Side-chain swaps in an antibody against proteasome assembly chaperone 3

The target was proteasome assembly chaperone 3 from Nitrososphaerota, possibly just one domain of it. Its site spanned helices, strands and connecting loops.

Target sequence: MSSSDHRTIAVETENRKFDVKILKYENAFFISISEGPSRLGGMIISIGSGPSPSSSEIIPTRQDSLFLKLISQKMASEIRGLCIVSLSVQHELGAGPSKVLIEKITEAIRS

Starting antibody Fv: VH: EVQLVESGGGLVKPGGSLRLSCAASGFTFSNKYMNWVRQAPGKGLEWVGRIKDKASGYPTDYAAPVKGRFTISRDDSKNTLYLQMNSLKSEDTAVYYCTTDLGNPFSDDDREYWGQGTLVTVSS VL: QSVLTQPPSVSGAPGQRVTISCTGSSSLIALFTTIYWYQQLPGTAPKLIIYGDYKRPSGVPDRFSASKSGPSASLAITGLQAEDEADYYCQSPDISNLDTVVFGTGTKVTVL

Co-folded model of the target and the binder:
Amino acid sequence: MSSSDHRTIAVETENRKFDVKILKYENAFFISISEGPSRLGGMIISIGSGPSPSSSEIIPTRQDSLFLKLISQKMASEIRGLCIVSLSVQHELGAGPSKVLIEKITEAIRS
Amino acid sequence: EVQLVESGGGLVKPGGSLRLSCAASGFTFSNKYMNWVRQAPGKGLEWVGRIKDKASGYPTDYAAPVKGRFTISRDDSKNTLYLQMNSLKSEDTAVYYCTTDLGNPFSDDDREYWGQGTLVTVSS
Amino acid sequence: QSVLTQPPSVSGAPGQRVTISCTGSSSLIALFTTIYWYQQLPGTAPKLIIYGDYKRPSGVPDRFSASKSGPSASLAITGLQAEDEADYYCQSPDISNLDTVVFGTGTKVTVL
Repeated sequence: MSSSDHRTIAVETENRKFDVKILKYENAFFISISEGPSRLGGMIISIGSGPSPSSSEIIPTRQDSLFLKLISQKMASEIRGLCIVSLSVQHELGAGPSKVLIEKITEAIRS
Repeated sequence: EVQLVESGGGLVKPGGSLRLSCAASGFTFSNKYMNWVRQAPGKGLEWVGRIKDKASGYPTDYAAPVKGRFTISRDDSKNTLYLQMNSLKSEDTAVYYCTTDLGNPFSDDDREYWGQGTLVTVSS
Repeated sequence: QSVLTQPPSVSGAPGQRVTISCTGSSSLIALFTTIYWYQQLPGTAPKLIIYGDYKRPSGVPDRFSASKSGPSASLAITGLQAEDEADYYCQSPDISNLDTVVFGTGTKVTVL
């Protein structure tokens, strides 16, 4: 678990490559997911105060808004705190890449 | 000592209204999300709705069966949670609990608290 | 409103292991929602025993454990004791509206 305060992981799936940066605080995560250029994109914050989490859009987006809500709520619940997620991709993720991203990010956070 | 004490339950006819209160003490009320959960006699738990904290601006969300009929509010100056129930139906008969969510990232209080419940009976 | 299905009852002798399933839909949304577990002793308010799919609050014995695999969650009670006789509920965000939550159908645990 060395370097647990920040992680950079690469996720490849379905001929797409995503760079994921994870910054961990005692009570929070900041996660950025980019495809191609290292950019921030659609952005959401979630608070994991039990089974009724709270999400708010920081930078609204129509693309992948459900993915952003799901991953930010899951990670906020994991830390019992808050999670900010940014997503910058060239086209929508789809079910396959979404599943792989959540699995890899969850694995990285729990290691 | 933490306490959540519900009051205002009773017998009411279908179509009537009732207002429940939940008095809180022993924790920082304004920092907690507050929920109503109900349980019909001999049945399972059913989440009714939630009101978030002051920092969030007090947004509310409701379970589908009560949306449009029930309104959750809170008065942080009185440490009190409210449930206004309108257009009551026989299926609203239940024990109503007030509860908190788990802690938030800005609080040392990370416990979930439950009241003892108040009975609402909707019957002709 | 989504449904979290639990068996109506399970039973075991003292010292045995029992498990309680909690199954939602197999949608992408259900794969990533977080599960909480509650114990309700007869005549009392519910008590949280598992949060965050697998974590125990302080004071909950380690003979209670839980896991989640996709849309299916499981609570296990090992070393079953008479005081474990209670109703058990899972809970998660409602997959049809993530701003709301749903309880499971509930499971009565009987100690033989």

Residues are numbered sequentially along each chain. Every structure and binding effect here came from computational prediction, and none was measured. Each round was compared with the working design, the best so far.

1. Light P93I was predicted to impair binding severely. The proline, in CDR-L3, had packed against target P53, and with isoleucine no reliable complex emerged. A branched side chain may have fitted poorly where the compact ring sat.

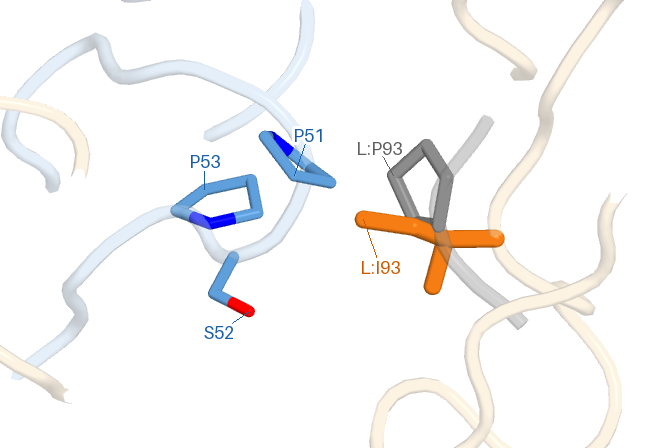
Light P93I beside target P51, S52 and P53, with the old side chain gray, the new one orange and target residues blue. Dashes in these pictures mark polar contacts in a single prediction; only those that persist from model to model count as bonds in the text.

2. Heavy N104V was predicted to improve binding and entered the working design. The CDR-H3 asparagine had made no lasting contact, whereas valine packed against target I47, S49, R80 and G81. A small nonpolar group probably suited this partly hydrophobic patch better than an amide.

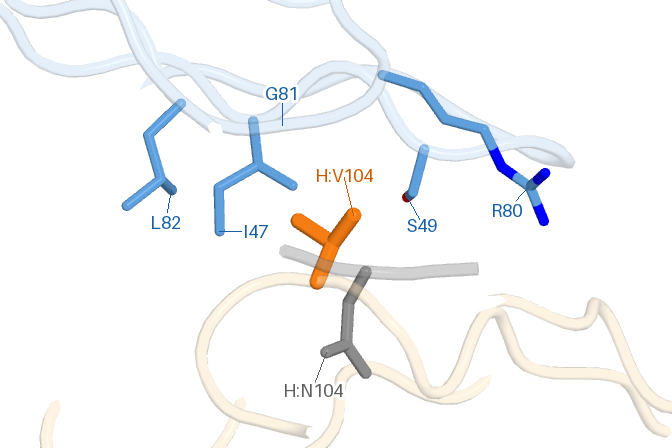
Heavy N104V near target I47, S49, R80, G81 and L82.

3. With light T33S, predicted binding was greatly impaired. The CDR-L1 threonine's backbone had hydrogen-bonded to target K74, which serine only grazed. The pose shifted and several heavy-chain contacts disappeared, suggesting that threonine's methyl group had helped shape the loop.

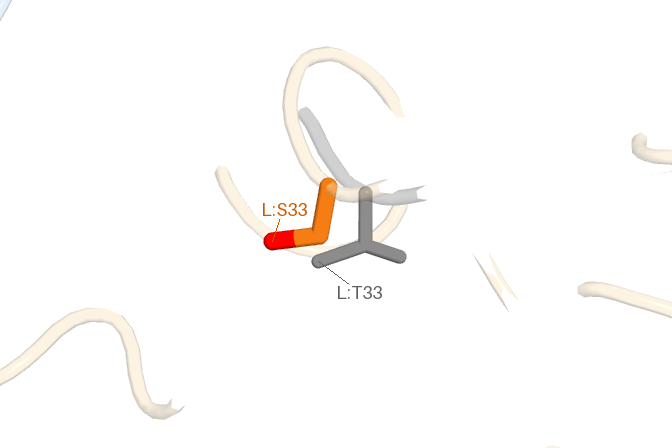
Close-up of light T33S.

4. Light T34W was also predicted to impair binding sharply. Threonine had rested against target S77, and the variant found no dependable pose. The indole ring was probably too large for the space beside this helix.

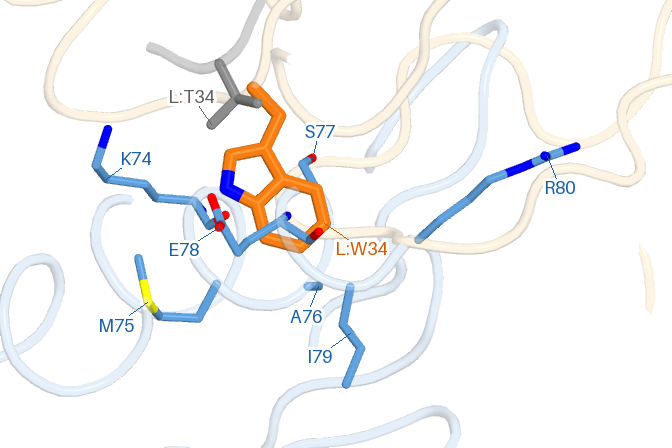
Light T34W laid onto the earlier pose, near target K74, S77 and E78.

5. For light P93N, the prediction was impaired binding. Asparagine still packed on target P53, but heavy R50 and K52 lost hydrogen bonds to target P53 and S56, respectively. Proline's rigidity may have mattered beyond its own contact.

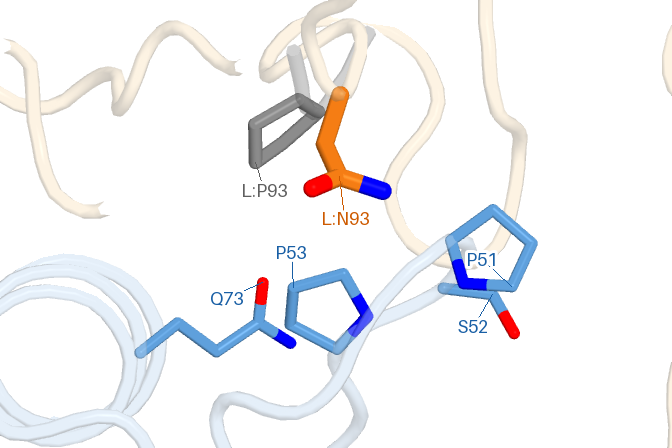
Light P93N near target P51, S52, P53 and Q73.

6. Heavy Y33K with light K55L/L98P was predicted to impair binding drastically. Heavy Y33 had packed on target I47, light K55 had hydrogen-bonded to the target E78 backbone, and light L98 had covered target K69 and L70. No credible pose remained, and no single swap could be blamed.

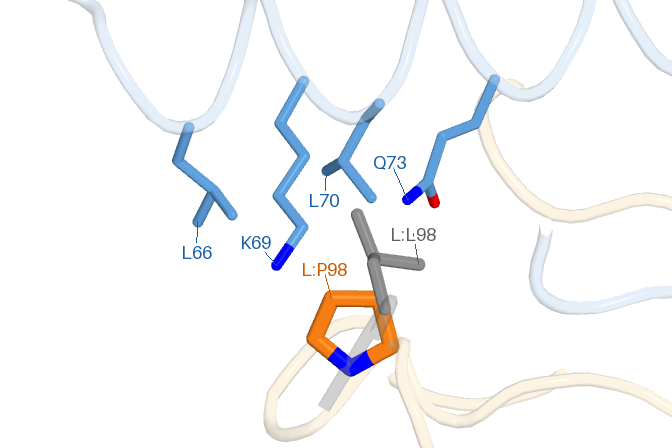
Light L98P near target L66, K69, L70 and Q73.

7. Light Y36Q/Y51E/K55N greatly impaired predicted binding. Y36 had hydrogen-bonded to the target G48 backbone and packed on target S49, G50 and S77, while framework Y51 lay against target R80. Replacing both broad rings and the lysine with smaller polar groups may explain why no reliable complex formed.

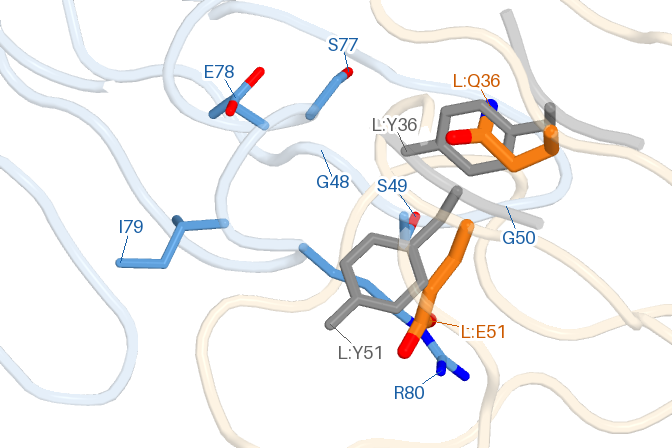
Light Y36Q/Y51E laid onto the earlier pose, near target G48, S49, S77 and R80.

8. Heavy P105A with light Y51R/P57L was predicted to impair binding severely. Heavy P105 had packed on target I47 and L82, while light P57 only brushed target R80. No pose was convincing. Arginine at light 51 might have repelled target R80, though this was not isolated.

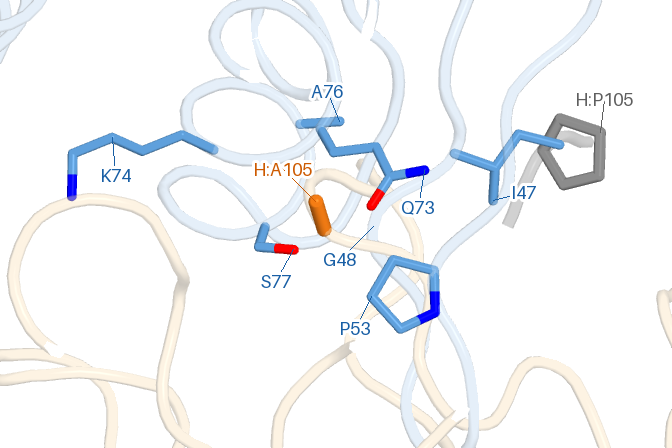
Heavy P105A laid onto the earlier pose, near target I47, G48, P53 and S77.

9. Predicted binding was badly impaired by heavy R50N/P105E with light T33W. Heavy N50 kept a hydrogen bond to target S52 but lacked arginine's reach to target P53 and S54. Charged heavy E105 scarcely met target I47, while light W33 retained the backbone bond to target K74. The heavy-chain losses were plausible causes.

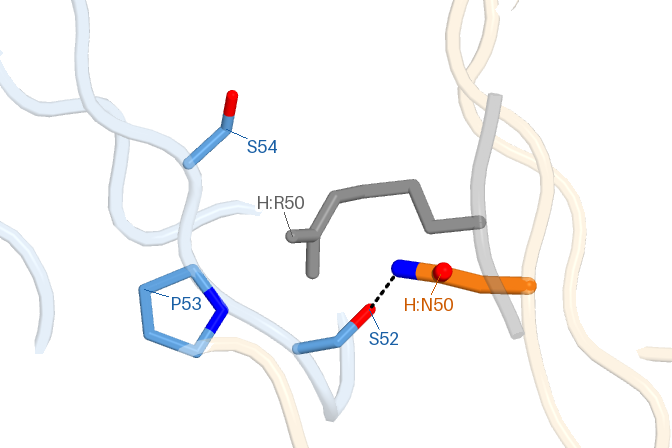
Heavy R50N beside target S52, P53 and S54.

10. Heavy T99H/E112D with light L31F was predicted to impair binding. Heavy H99 still packed on target P51, and light F31 added contact with target I102. However, the shorter heavy D112 no longer reached target G50, and other CDR-H3 packing was lost, perhaps outweighing the gain.

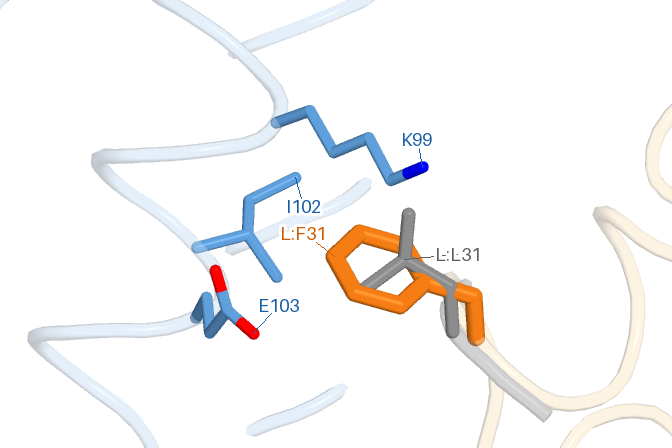
Light L31F near target K99, I102 and E103.

11. Heavy L102I improved predicted binding and was carried forward. Neither side chain touched the target consistently. Light T34 gained packing on target K74, but heavy D108 approached the like-charged target E26, so the contacts offered no clear explanation.

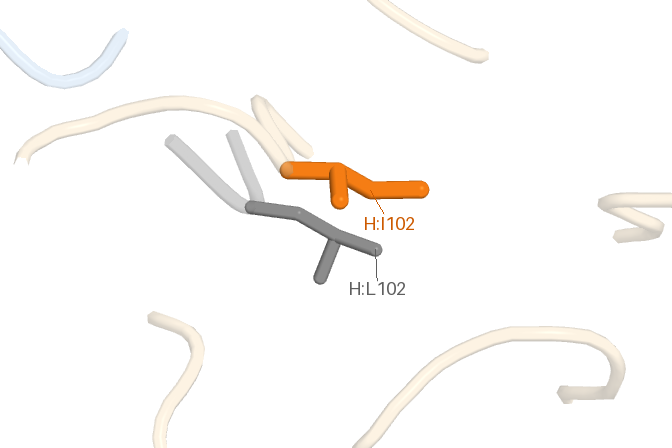
Close-up of heavy L102I.

12. Light P93A was predicted to impair binding greatly. Alanine lost the packing on target P53, and heavy R50 lost its bond to that residue's backbone. Since larger, polar and smaller replacements had all fared worse, the proline ring itself seemed important.

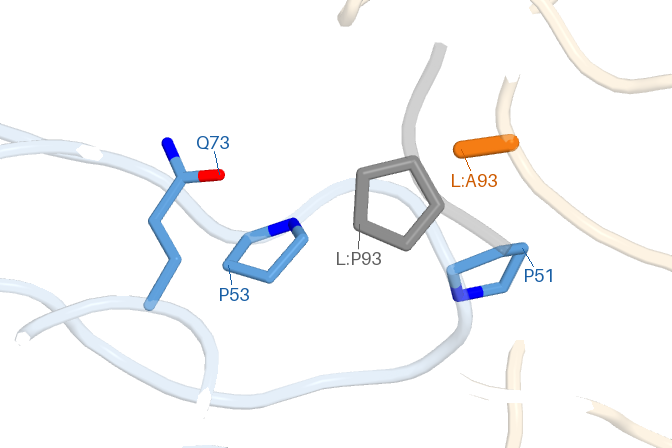
Light P93A near target P51, P53 and Q73.

13. For light Y36F/Y51L/D99N, binding was predicted to be severely impaired. Y36 had hydrogen-bonded to the target S77 backbone, Y51 had packed on target R80, and D99 had formed a salt bridge with target K69. The swaps removed a hydroxyl, a ring and a charge together, leaving no trustworthy pose.

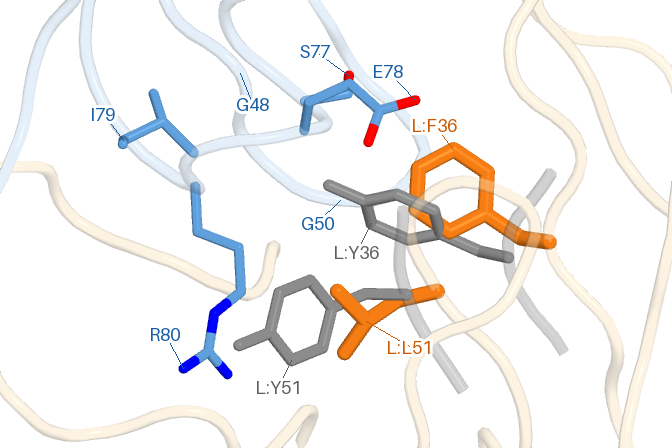
Light Y36F/Y51L near target G48, G50, S77 and R80.

14. Heavy N35L with light L31R/V101M strongly impaired predicted binding. Heavy L35 could not keep asparagine's hydrogen bond to target S52, and light M101 packed on target P51 and P53 instead of S52. Light R31 traded packing on target K99 and E103 for a positive charge near K99, which was probably repulsive.

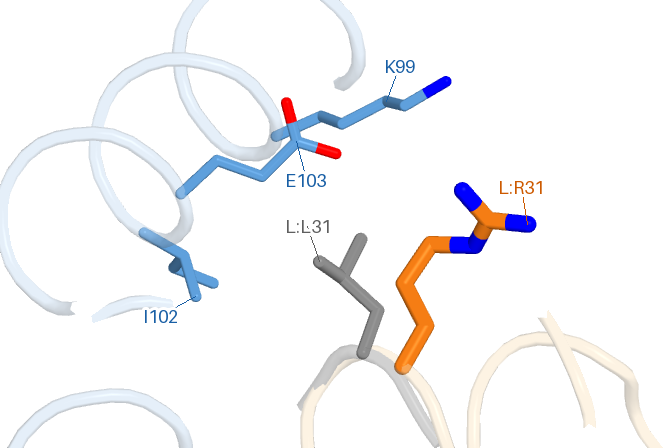
Light L31R near target K99, I102 and E103.

15. Light T34S/P57L/I95P was predicted to improve binding and joined the working design. S34 only skimmed the helix that threonine had packed against, L57 still just brushed target R80, and P95 gave up contact with target L70. Meanwhile, light L28 gained packing on target A95 and K99, and light I29 on target L66. CDR-L1 may have settled better, though no swap could be credited alone.

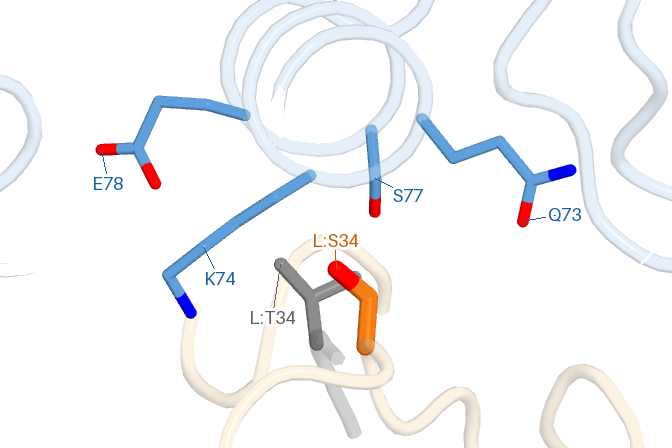
Light T34S near target Q73, K74, S77 and E78.

16. Heavy K32R/P105V/R111E was predicted to improve binding and was kept. Positions 32 and 105 had no steady contact just before or after, and 111 stayed at the fringe of target R80. Heavy D101 gained packing on target I47 and a bond to the target S52 backbone, while heavy V104 reached target I45. The benefit may have come indirectly, through CDR-H3 rearranging.

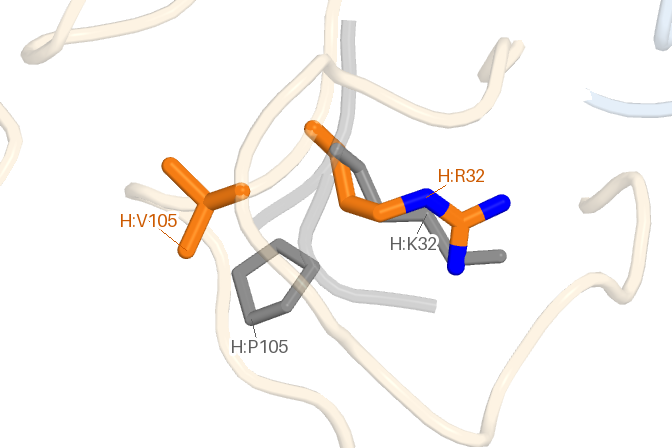
Close-up of heavy K32R/P105V.

The best design carried heavy K32R/L102I/N104V/P105V/R111E and light T34S/P57L/I95P. Its modelled interface was confident, and its predicted binding was greatly improved over the start.

Final sequence: VH: EVQLVESGGGLVKPGGSLRLSCAASGFTFSNRYMNWVRQAPGKGLEWVGRIKDKASGYPTDYAAPVKGRFTISRDDSKNTLYLQMNSLKSEDTAVYYCTTDIGVVFSDDDEEYWGQGTLVTVSS VL: QSVLTQPPSVSGAPGQRVTISCTGSSSLIALFTSIYWYQQLPGTAPKLIIYGDYKRLSGVPDRFSASKSGPSASLAITGLQAEDEADYYCQSPDPSNLDTVVFGTGTKVTVL

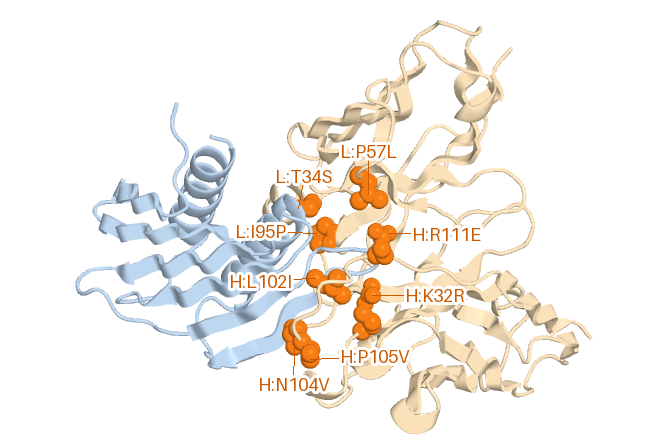
The final complex, with the target pale blue, the antibody pale orange and changed side chains as orange spheres.

The predictions favored compact hydrophobic side chains in CDR-H3, where heavy V104 ended against target I45, and heavy I102 against target I47, S49, G81 and L82. At the target P51–P53 loop, they favored light P93 for packing, with polar heavy N35, R50 and D101 hydrogen-bonding to target S52. Along the target helices, nonpolar light L28, I29, F32 and L98 supplied packing, while light D53, K55 and D99 paired with oppositely charged target K74, E78 and K69. Target R80 met acidic heavy D110 and aromatic light Y51, and light Y36 bonded to target G48 and S77.

The clearest things to avoid, by these predictions, were replacing light P93, trimming light T33 to serine and putting bulk at light 34, where a small hydroxyl side chain fitted. Evidence from combined swaps was less certain, but it favored keeping light Y36 and Y51, preserving the hydrogen bonds to the target loop, and keeping added positive charge away from target R80 and K99.